Engineer: The site on this bacterial type II toxin of the RelE/ParE family mixes oily side chains with charged ones. How can a nanobody cover the first without stranding the second away from water?

Target: MHTIVETPVFMRSAKDARVTEAELDHIKDFLAHNPTAGDEMPGTGGARKVRFAARGKGKSGGYRVITFYSGEDIPVFLLDVYAKGEKIDLTQDEKNILRNILREIVETYRRTSS

Starting nanobody: QVQLVESGGGLVQAGGSLRLSCAASGRTFIILYMGWFRQAPGKEREFVAVVNWVVDKTDYAHSVKGRFTISRDNAKNTVYLQMNSLKPEDTAVYYCAVGARDIRGGDVDYWGQGTQVTVSS

Predicted structure:
Amino acid sequence: MHTIVETPVFMRSAKDARVTEAELDHIKDFLAHNPTAGDEMPGTGGARKVRFAARGKGKSGGYRVITFYSGEDIPVFLLDVYAKGEKIDLTQDEKNILRNILREIVETYRRTSS
Amino acid sequence: QVQLVESGGGLVQAGGSLRLSCAASGRTFIILYMGWFRQAPGKEREFVAVVNWVVDKTDYAHSVKGRFTISRDNAKNTVYLQMNSLKPEDTAVYYCAVGARDIRGGDVDYWGQGTQVTVSS
């Protein structure tokens, strides 16, 4: 079971997509026990896309959560979330930037927690 | 694919205050550092202030420490620069800057269009 860190972007996106508190609790609990769930996003250095069901709306499919997990000494980071049908296609430049961000997250977290 | 919109610039008398805002939109999950640079006429663009969202750590150029405060509204992806005790030498175009890496050395991924701050004596 791993610590879950909700990034500011994730929290805003969850509000915008109207993710309920019950849905959020499920997402966090599932990922705490399954940190490597989902599909790696190629070229990002470890970001993953994980699918979750949505409730009670005209939306089909549910949510996609963007996560990052690099090892046992680092929390699982929730980077973003969007409803199915709202595409997130990263350009190569955006993938390169994300890779740099993920490296910086690990370095910053270790520096402040030691 | 990040858009930055600055606001809050203007004309102010020396000793006065202004609050700049920079709202980020688009694929903002790729932003780790947000901050401000400024450029006076005939001078190079210089670092002013930065914040890192992972640990909420801030840093400032020496010339503005104690007078300027950077803060962040995470829910709005907006960074603020509170400028107090303004001096004529603070006159410049202020640019919002964001990046995946430390921006203090000018390694900036996206720049705003800039907002003019003019401090009269």
């Amino acid at each position: 079971m791993h610590t879950i860190v909700e990034t500011p972007v994730f929290m805003r996106s969850a509000k915008d997509a109207r993710v309920t508190e019950a849905e959020l609790d499920h997402i966090k609990d599932f990922l705490a026990h399954n940190p490597t769930a989902g599909d790696e996003m190629p070229g990002t250095g470890g970001a993953r896309k994980v699918r979750f069901a949505a409730r009670g709306k005209g939306k089909s499919g549910g949510y996609r959560v963007i996560t990052f997990y690099s090892g046992e000494d680092i929390p699982v980071f929730l980077l973003d979330v969007y409803a199915k049908g709202e595409k997130i296609d990263l350009t190569q430049d955006e993938k390169n930037i994300l890779r740099n961000i993920l490296r910086e997250i690990v370095e910053t977290y270790r520096r402040t927690s030691s | 694919q990040v858009q930055l919109v600055e606001s809050g610039g203007g004309l102010v008398q020396a000793g006065g205050s202004l609050r700049l805002s920079c709202a980020a939109s688009g694929r903002t999950f790729i932003i780790l550092y947000m901050g401000w640079f400024r450029q006076a006429p005939g001078k190079e663009r210089e670092f002013v202030a930065v914040v890192n969202w992972v640990v909420d750590k801030t840093d400032y150029a020496h010339s503005v420490k104690g007078r300027f405060t950077i803060s962040r509204d995470n829910a709005k992806n907006t960074v603020y620069l509170q400028m107090n005790s303004l001096k004529p030498e603070d006159t410049a175009v202020y640019y919002c800057a964001v990046g995946a890496r430390d921006i203090r050395g000018g390694d900036v991924d996206y720049w705003g269009q800039g907002t003019q701050v003019t401090v009269s004596s």

Analyst: That depends on side-chain shape as well as chemistry. All structures and binding changes here are computed, and no measurement confirms them. Numbering is sequential along each chain, not an antibody scheme.

Engineer: What do the nanobody replacements I30F and I31V do in CDR1?

Analyst: The start has no reliable pose, so its residues have no assignable contacts. Predicted binding is essentially unchanged. F30 lies against the target's E94, I97, L98 and I101, while V31 finds no lasting partner. Reaching that largely oily helix face is apparently not enough.

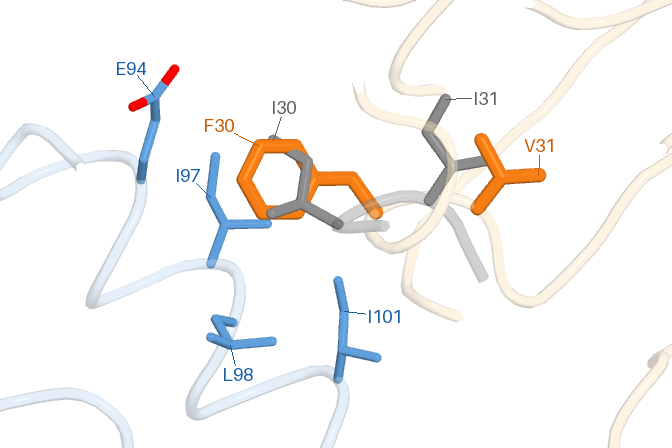
I30F and I31V near target E94, I97, L98 and I101, with old side chains gray, new ones orange and target residues blue. Dashes in these pictures mark polar contacts in a single prediction; the description keeps to bonds found in a majority of the models.

Engineer: Back on the start, what about V54L in CDR2, with A100V and D109F in CDR3?

Analyst: The predicted effect is negative. All three add hydrophobic bulk, but no dependable pose emerges to explain why.

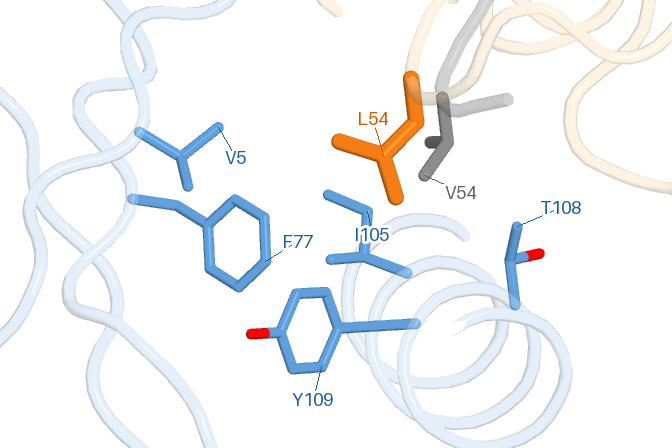
V54L with target F77, I105, T108 and Y109.

Engineer: And F29Y in CDR1, with R101S in CDR3?

Analyst: This design underperforms the start in silico. It gains hydroxyls and loses a positive charge, but its placement is too uncertain to blame either replacement.

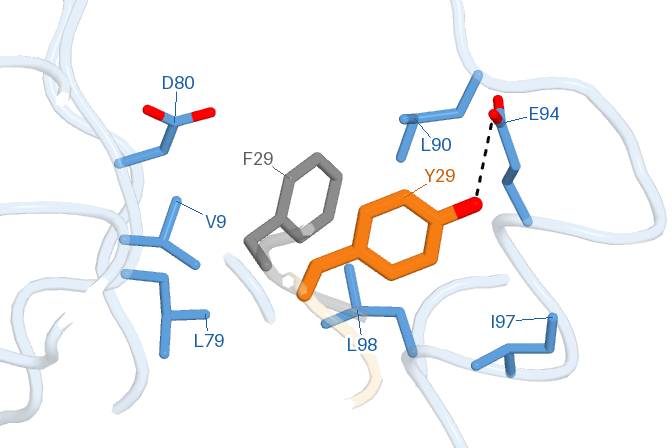
F29Y with target V9, L79, D80, L90 and L98.

Engineer: What about L32S, N52M and Y110I, one in each CDR?

Analyst: Predicted binding is reduced. Position 32 turns polar, 52 turns oily and 110 loses its ring, with no trustworthy contacts to separate their effects.

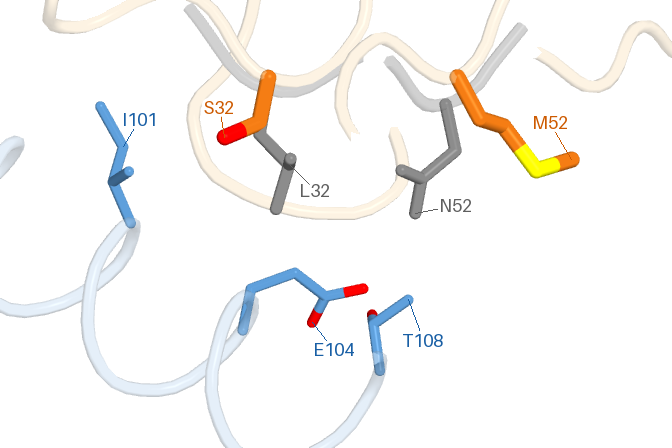
L32S and N52M with target I101, E104 and T108.

Engineer: Suppose CDR1 takes R27I and I30G.

Analyst: The predicted effect is about neutral. The pose stays unresolved, so this says little about the value of either lost side chain.

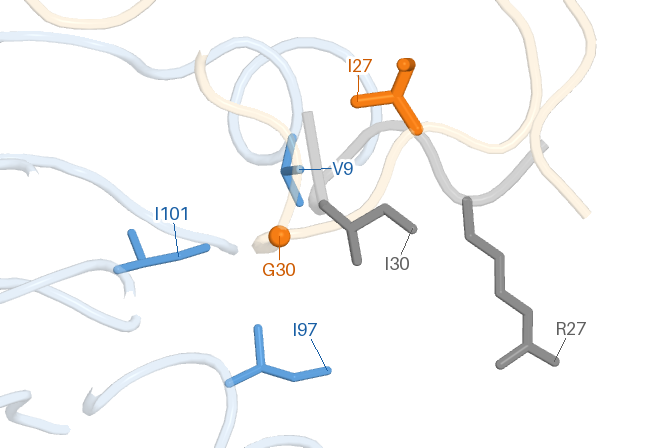
R27I and I30G, designs superimposed, with target V9, I97 and I101.

Engineer: How about T28E in CDR1 and W53L in CDR2?

Analyst: Adding the acid and shrinking the tryptophan reduces predicted binding. No settled pose offers a reason.

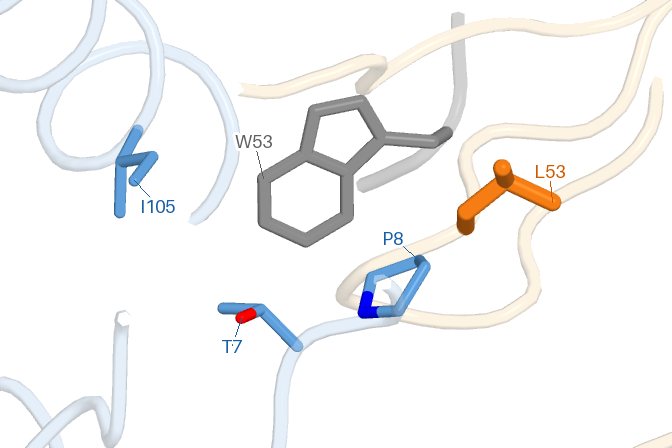
W53L with target T7, P8 and I105.

Engineer: What if F29Y is paired with R101Y?

Analyst: It underperforms in silico, again without a credible pose. The two designs with Y29 cast suspicion on it, but both also remove the nanobody's R101.

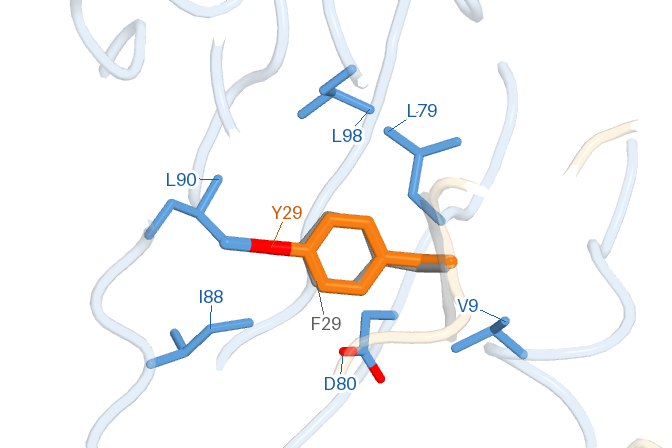
F29Y with target V9, L79, D80, I88, L90 and L98.

Engineer: And I30L, W53M and V54I, still on the start?

Analyst: Predicted binding is greatly improved, making this the best design so far. L30 rests on the target's E94, I97 and L98, I54 meets its T7, and M53 only grazes its P8. Leucine branches farther from the backbone than isoleucine and may fit the helix better, though the credit belongs to the trio.

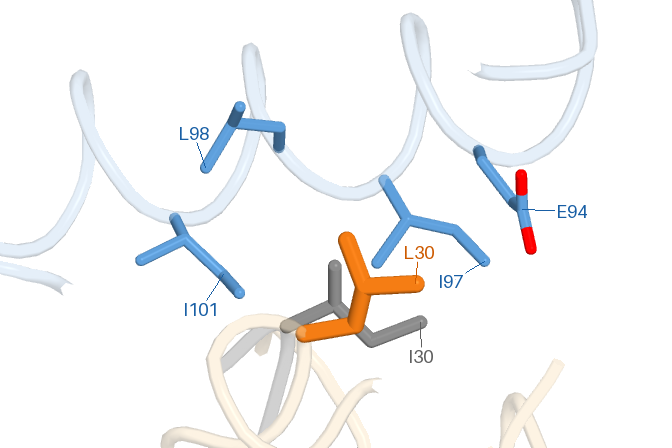
I30L with target E94, I97, L98 and I101.

Engineer: Building on that, what do R27L, L32G and Y33N do?

Analyst: The nanobody's R27 hydrogen-bonds to the backbone of target D89, leans on L90 and forms a salt bridge with E94. Its L32 and Y33 touch target E104, Y33 with a hydrogen bond. Predicted binding is sharply reduced, and the pose becomes uncertain. Removing partners of both glutamates is a likely cause.

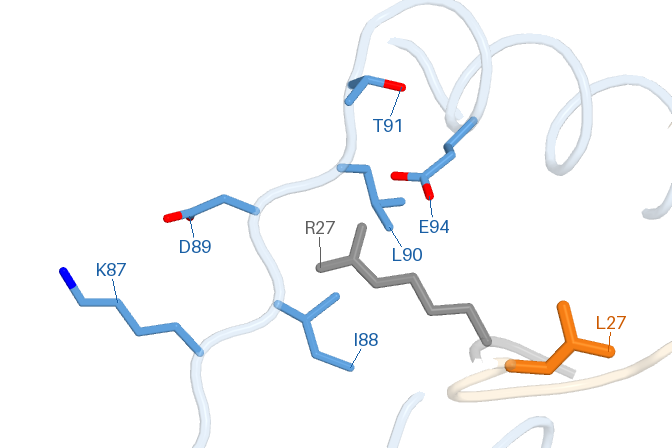
R27L, overlaid on the earlier pose, with target I88, D89, L90 and E94.

Engineer: What about L32F and I54L, where the old residues touch target E104 and T7 respectively?

Analyst: The pair outperforms in silico and becomes the best design so far. F32 spans the target's I101, E104, I105 and T108, L54 meets its F77, and the nanobody's R101 now touches E104. Broader hydrophobic coverage may help, but neither replacement is isolated.

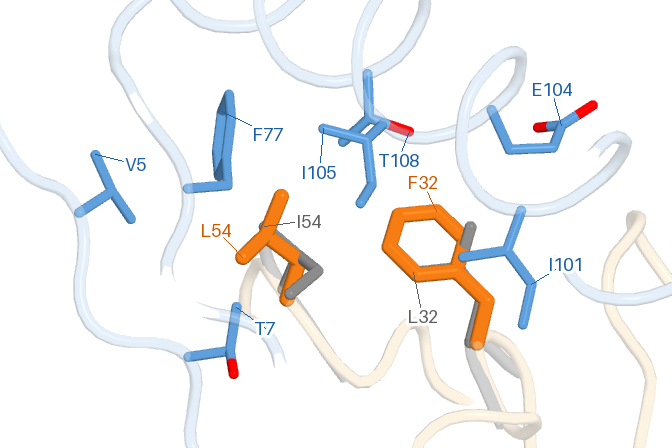
L32F and I54L with target T7, F77, I101, E104, I105 and T108.

Engineer: From there, what about F29I, L30Y and V55Q?

Analyst: F29 nestles among the target's I66, D80, I88, L90 and L98, L30 sits on its E94, I97 and L98, and V55 touches its T108. The predicted effect is strongly negative, with no reliable pose left. Isoleucine may underfill the ring's pocket, while tyrosine and glutamine bring polar groups to packing positions.

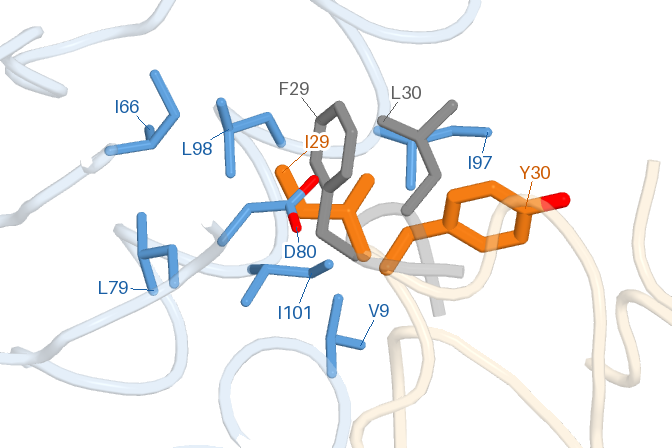
F29I and L30Y with target I66, L79, D80, I97 and L98.

Engineer: L30I and L54I only swap isomers, at residues touching that same helix patch and target F77. Does it matter?

Analyst: Predicted binding is heavily reduced, and the pose is no longer dependable. I54 is compatible with a pose in an earlier design, so I suspect I30, whose branch beside the backbone may hinder the fit.

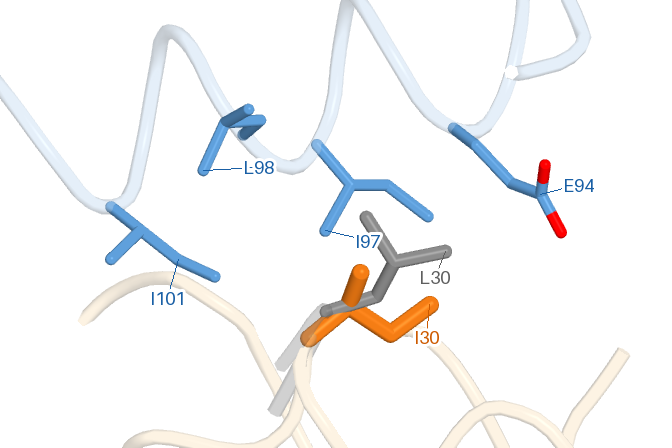
L30I with target E94, I97, L98 and I101.

Engineer: What of M53L and D109W? M53 skims target P8, and D109 touches target I97.

Analyst: This design underperforms badly in silico. L53 still skims P8, and W109 covers the target's I97, N100 and I101, but the nanobody's A100 loses those same residues. The nanobody's R101 gains a salt bridge to target E104 while nearing the like charge of target R111. Displacement and repulsion may outweigh the new contacts.

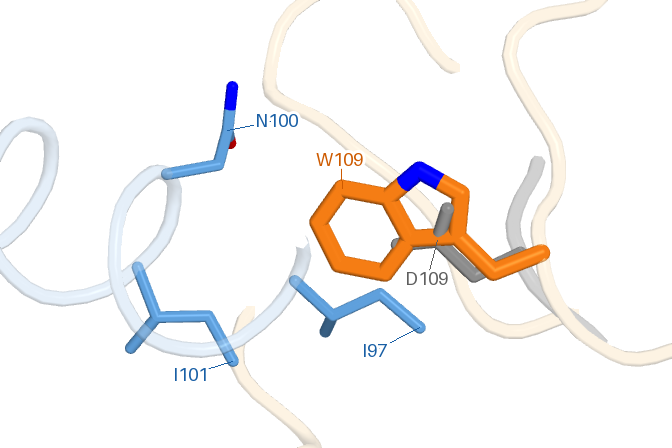
D109W with target I97, N100 and I101.

Engineer: And T28L, L30V and F32W?

Analyst: T28 brushes target V9, L30 holds its helix patch, and F32 covers the target's I101, E104, I105 and T108. The predicted effect is strongly negative, leaving no clear pose. Valine may be too short or tryptophan too bulky, and L28 cannot be cleared.

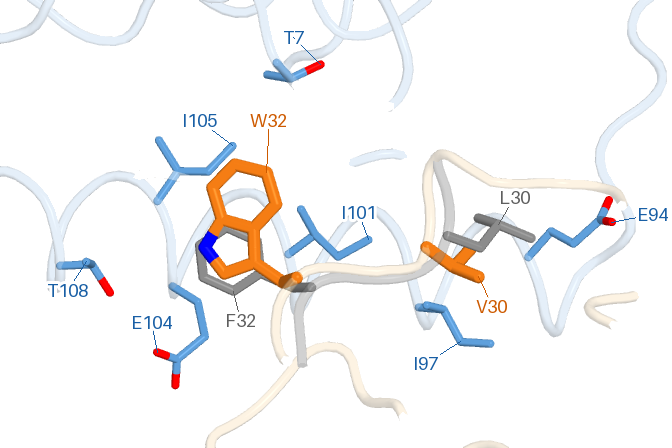
F32W and L30V with target E94, I97, I101, E104, I105 and T108.

Engineer: What about F32L, giving up that same ring, with D56G at a CDR2 residue lacking steady contacts?

Analyst: Predicted binding is improved, and this becomes the best design so far. L32 touches only target E104, G56 has no steady partner, and L54 now meets target I105. The nanobody's A100 and R101 lose target I97 and E104 respectively. Contacts hardly explain the gain; glycine may relax the loop or remove an unhelpful charge. Evidently the ring at 32 is dispensable here.

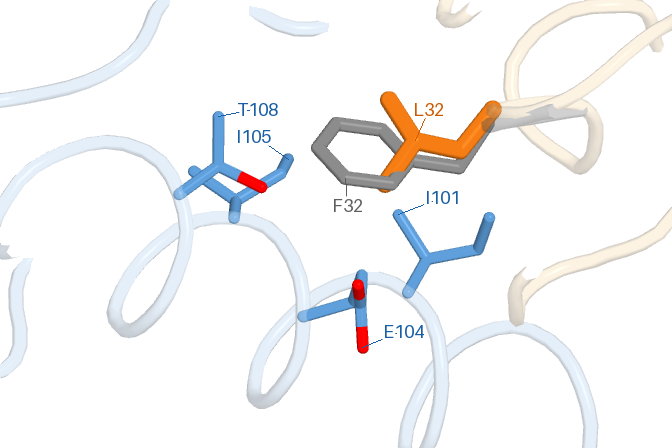
F32L with target I101, E104, I105 and T108.

Engineer: On that design, L54 and V55 touch target I105 and T108. What do L54I and V55G do?

Analyst: They reduce predicted binding. I54 keeps I105 and adds target T7, and the nanobody's A100 regains target I97, but G55 loses T108. That lost packing, or the looseness of adjacent glycines, may be the cost.

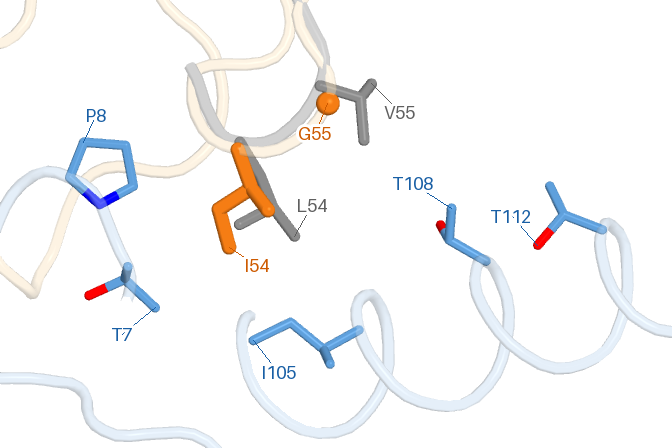
L54I and V55G with target T7, I105 and T108.

Engineer: And L30Y with Y110I? Both old residues touch target I97, and L30 also meets E94 and L98.

Analyst: The design underperforms severely in silico, and its pose is unresolved. Both replacements may disturb the packing around I97. Y30 again accompanies a large loss, though never alone.

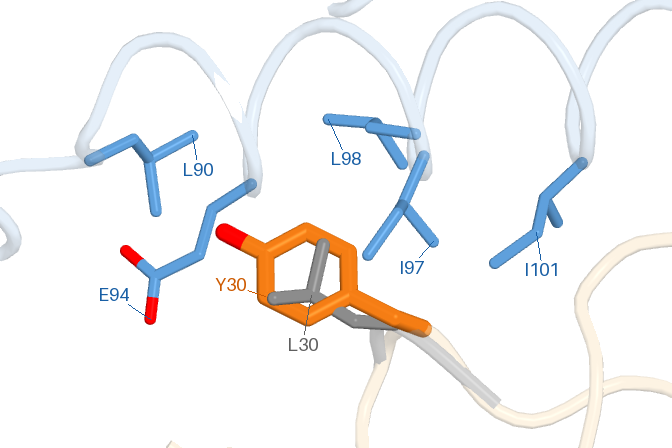
L30Y with target L90, E94, I97, L98 and I101.

Engineer: Which design is best overall?

Analyst: The one carrying I30L, W53M, V54L and D56G. Its predicted binding is greatly improved over the start, with moderate confidence in the modelled interface.

Final nanobody: QVQLVESGGGLVQAGGSLRLSCAASGRTFLILYMGWFRQAPGKEREFVAVVNMLVGKTDYAHSVKGRFTISRDNAKNTVYLQMNSLKPEDTAVYYCAVGARDIRGGDVDYWGQGTQVTVSS

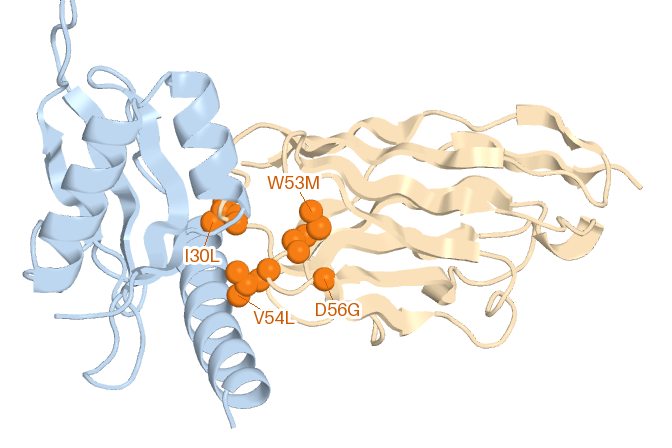
The whole final complex, target pale blue and nanobody pale orange, with side chains that differ from the start as orange spheres.

Engineer: So what does this target want?

Analyst: The predictions favor a hydrophobic CDR1 center with polar partners on either side. That means phenylalanine at 29 among the target's I66, I88, L90 and L98, and leucine at 30 against its I97 and L98. The nanobody's R27 pairs with target E94, while Y33 hydrogen-bonds to target E104 with L32 alongside.

In CDR2 they favor aliphatic L54 and V55 on target I105 and T108, followed by glycine. In CDR3, a small A100 fits against target N100 and I101, with D109 and Y110 on target I97. The framework adds Q1 at target E94, N74 at target P8, and A75 and N77 at target R12.

They disfavor designs with isoleucine, valine or tyrosine in place of L30, changes to F29, large rings at 109, or the glutamates' partners removed. Each warning rests on combined replacements, but together they suggest that fit matters more than added bulk.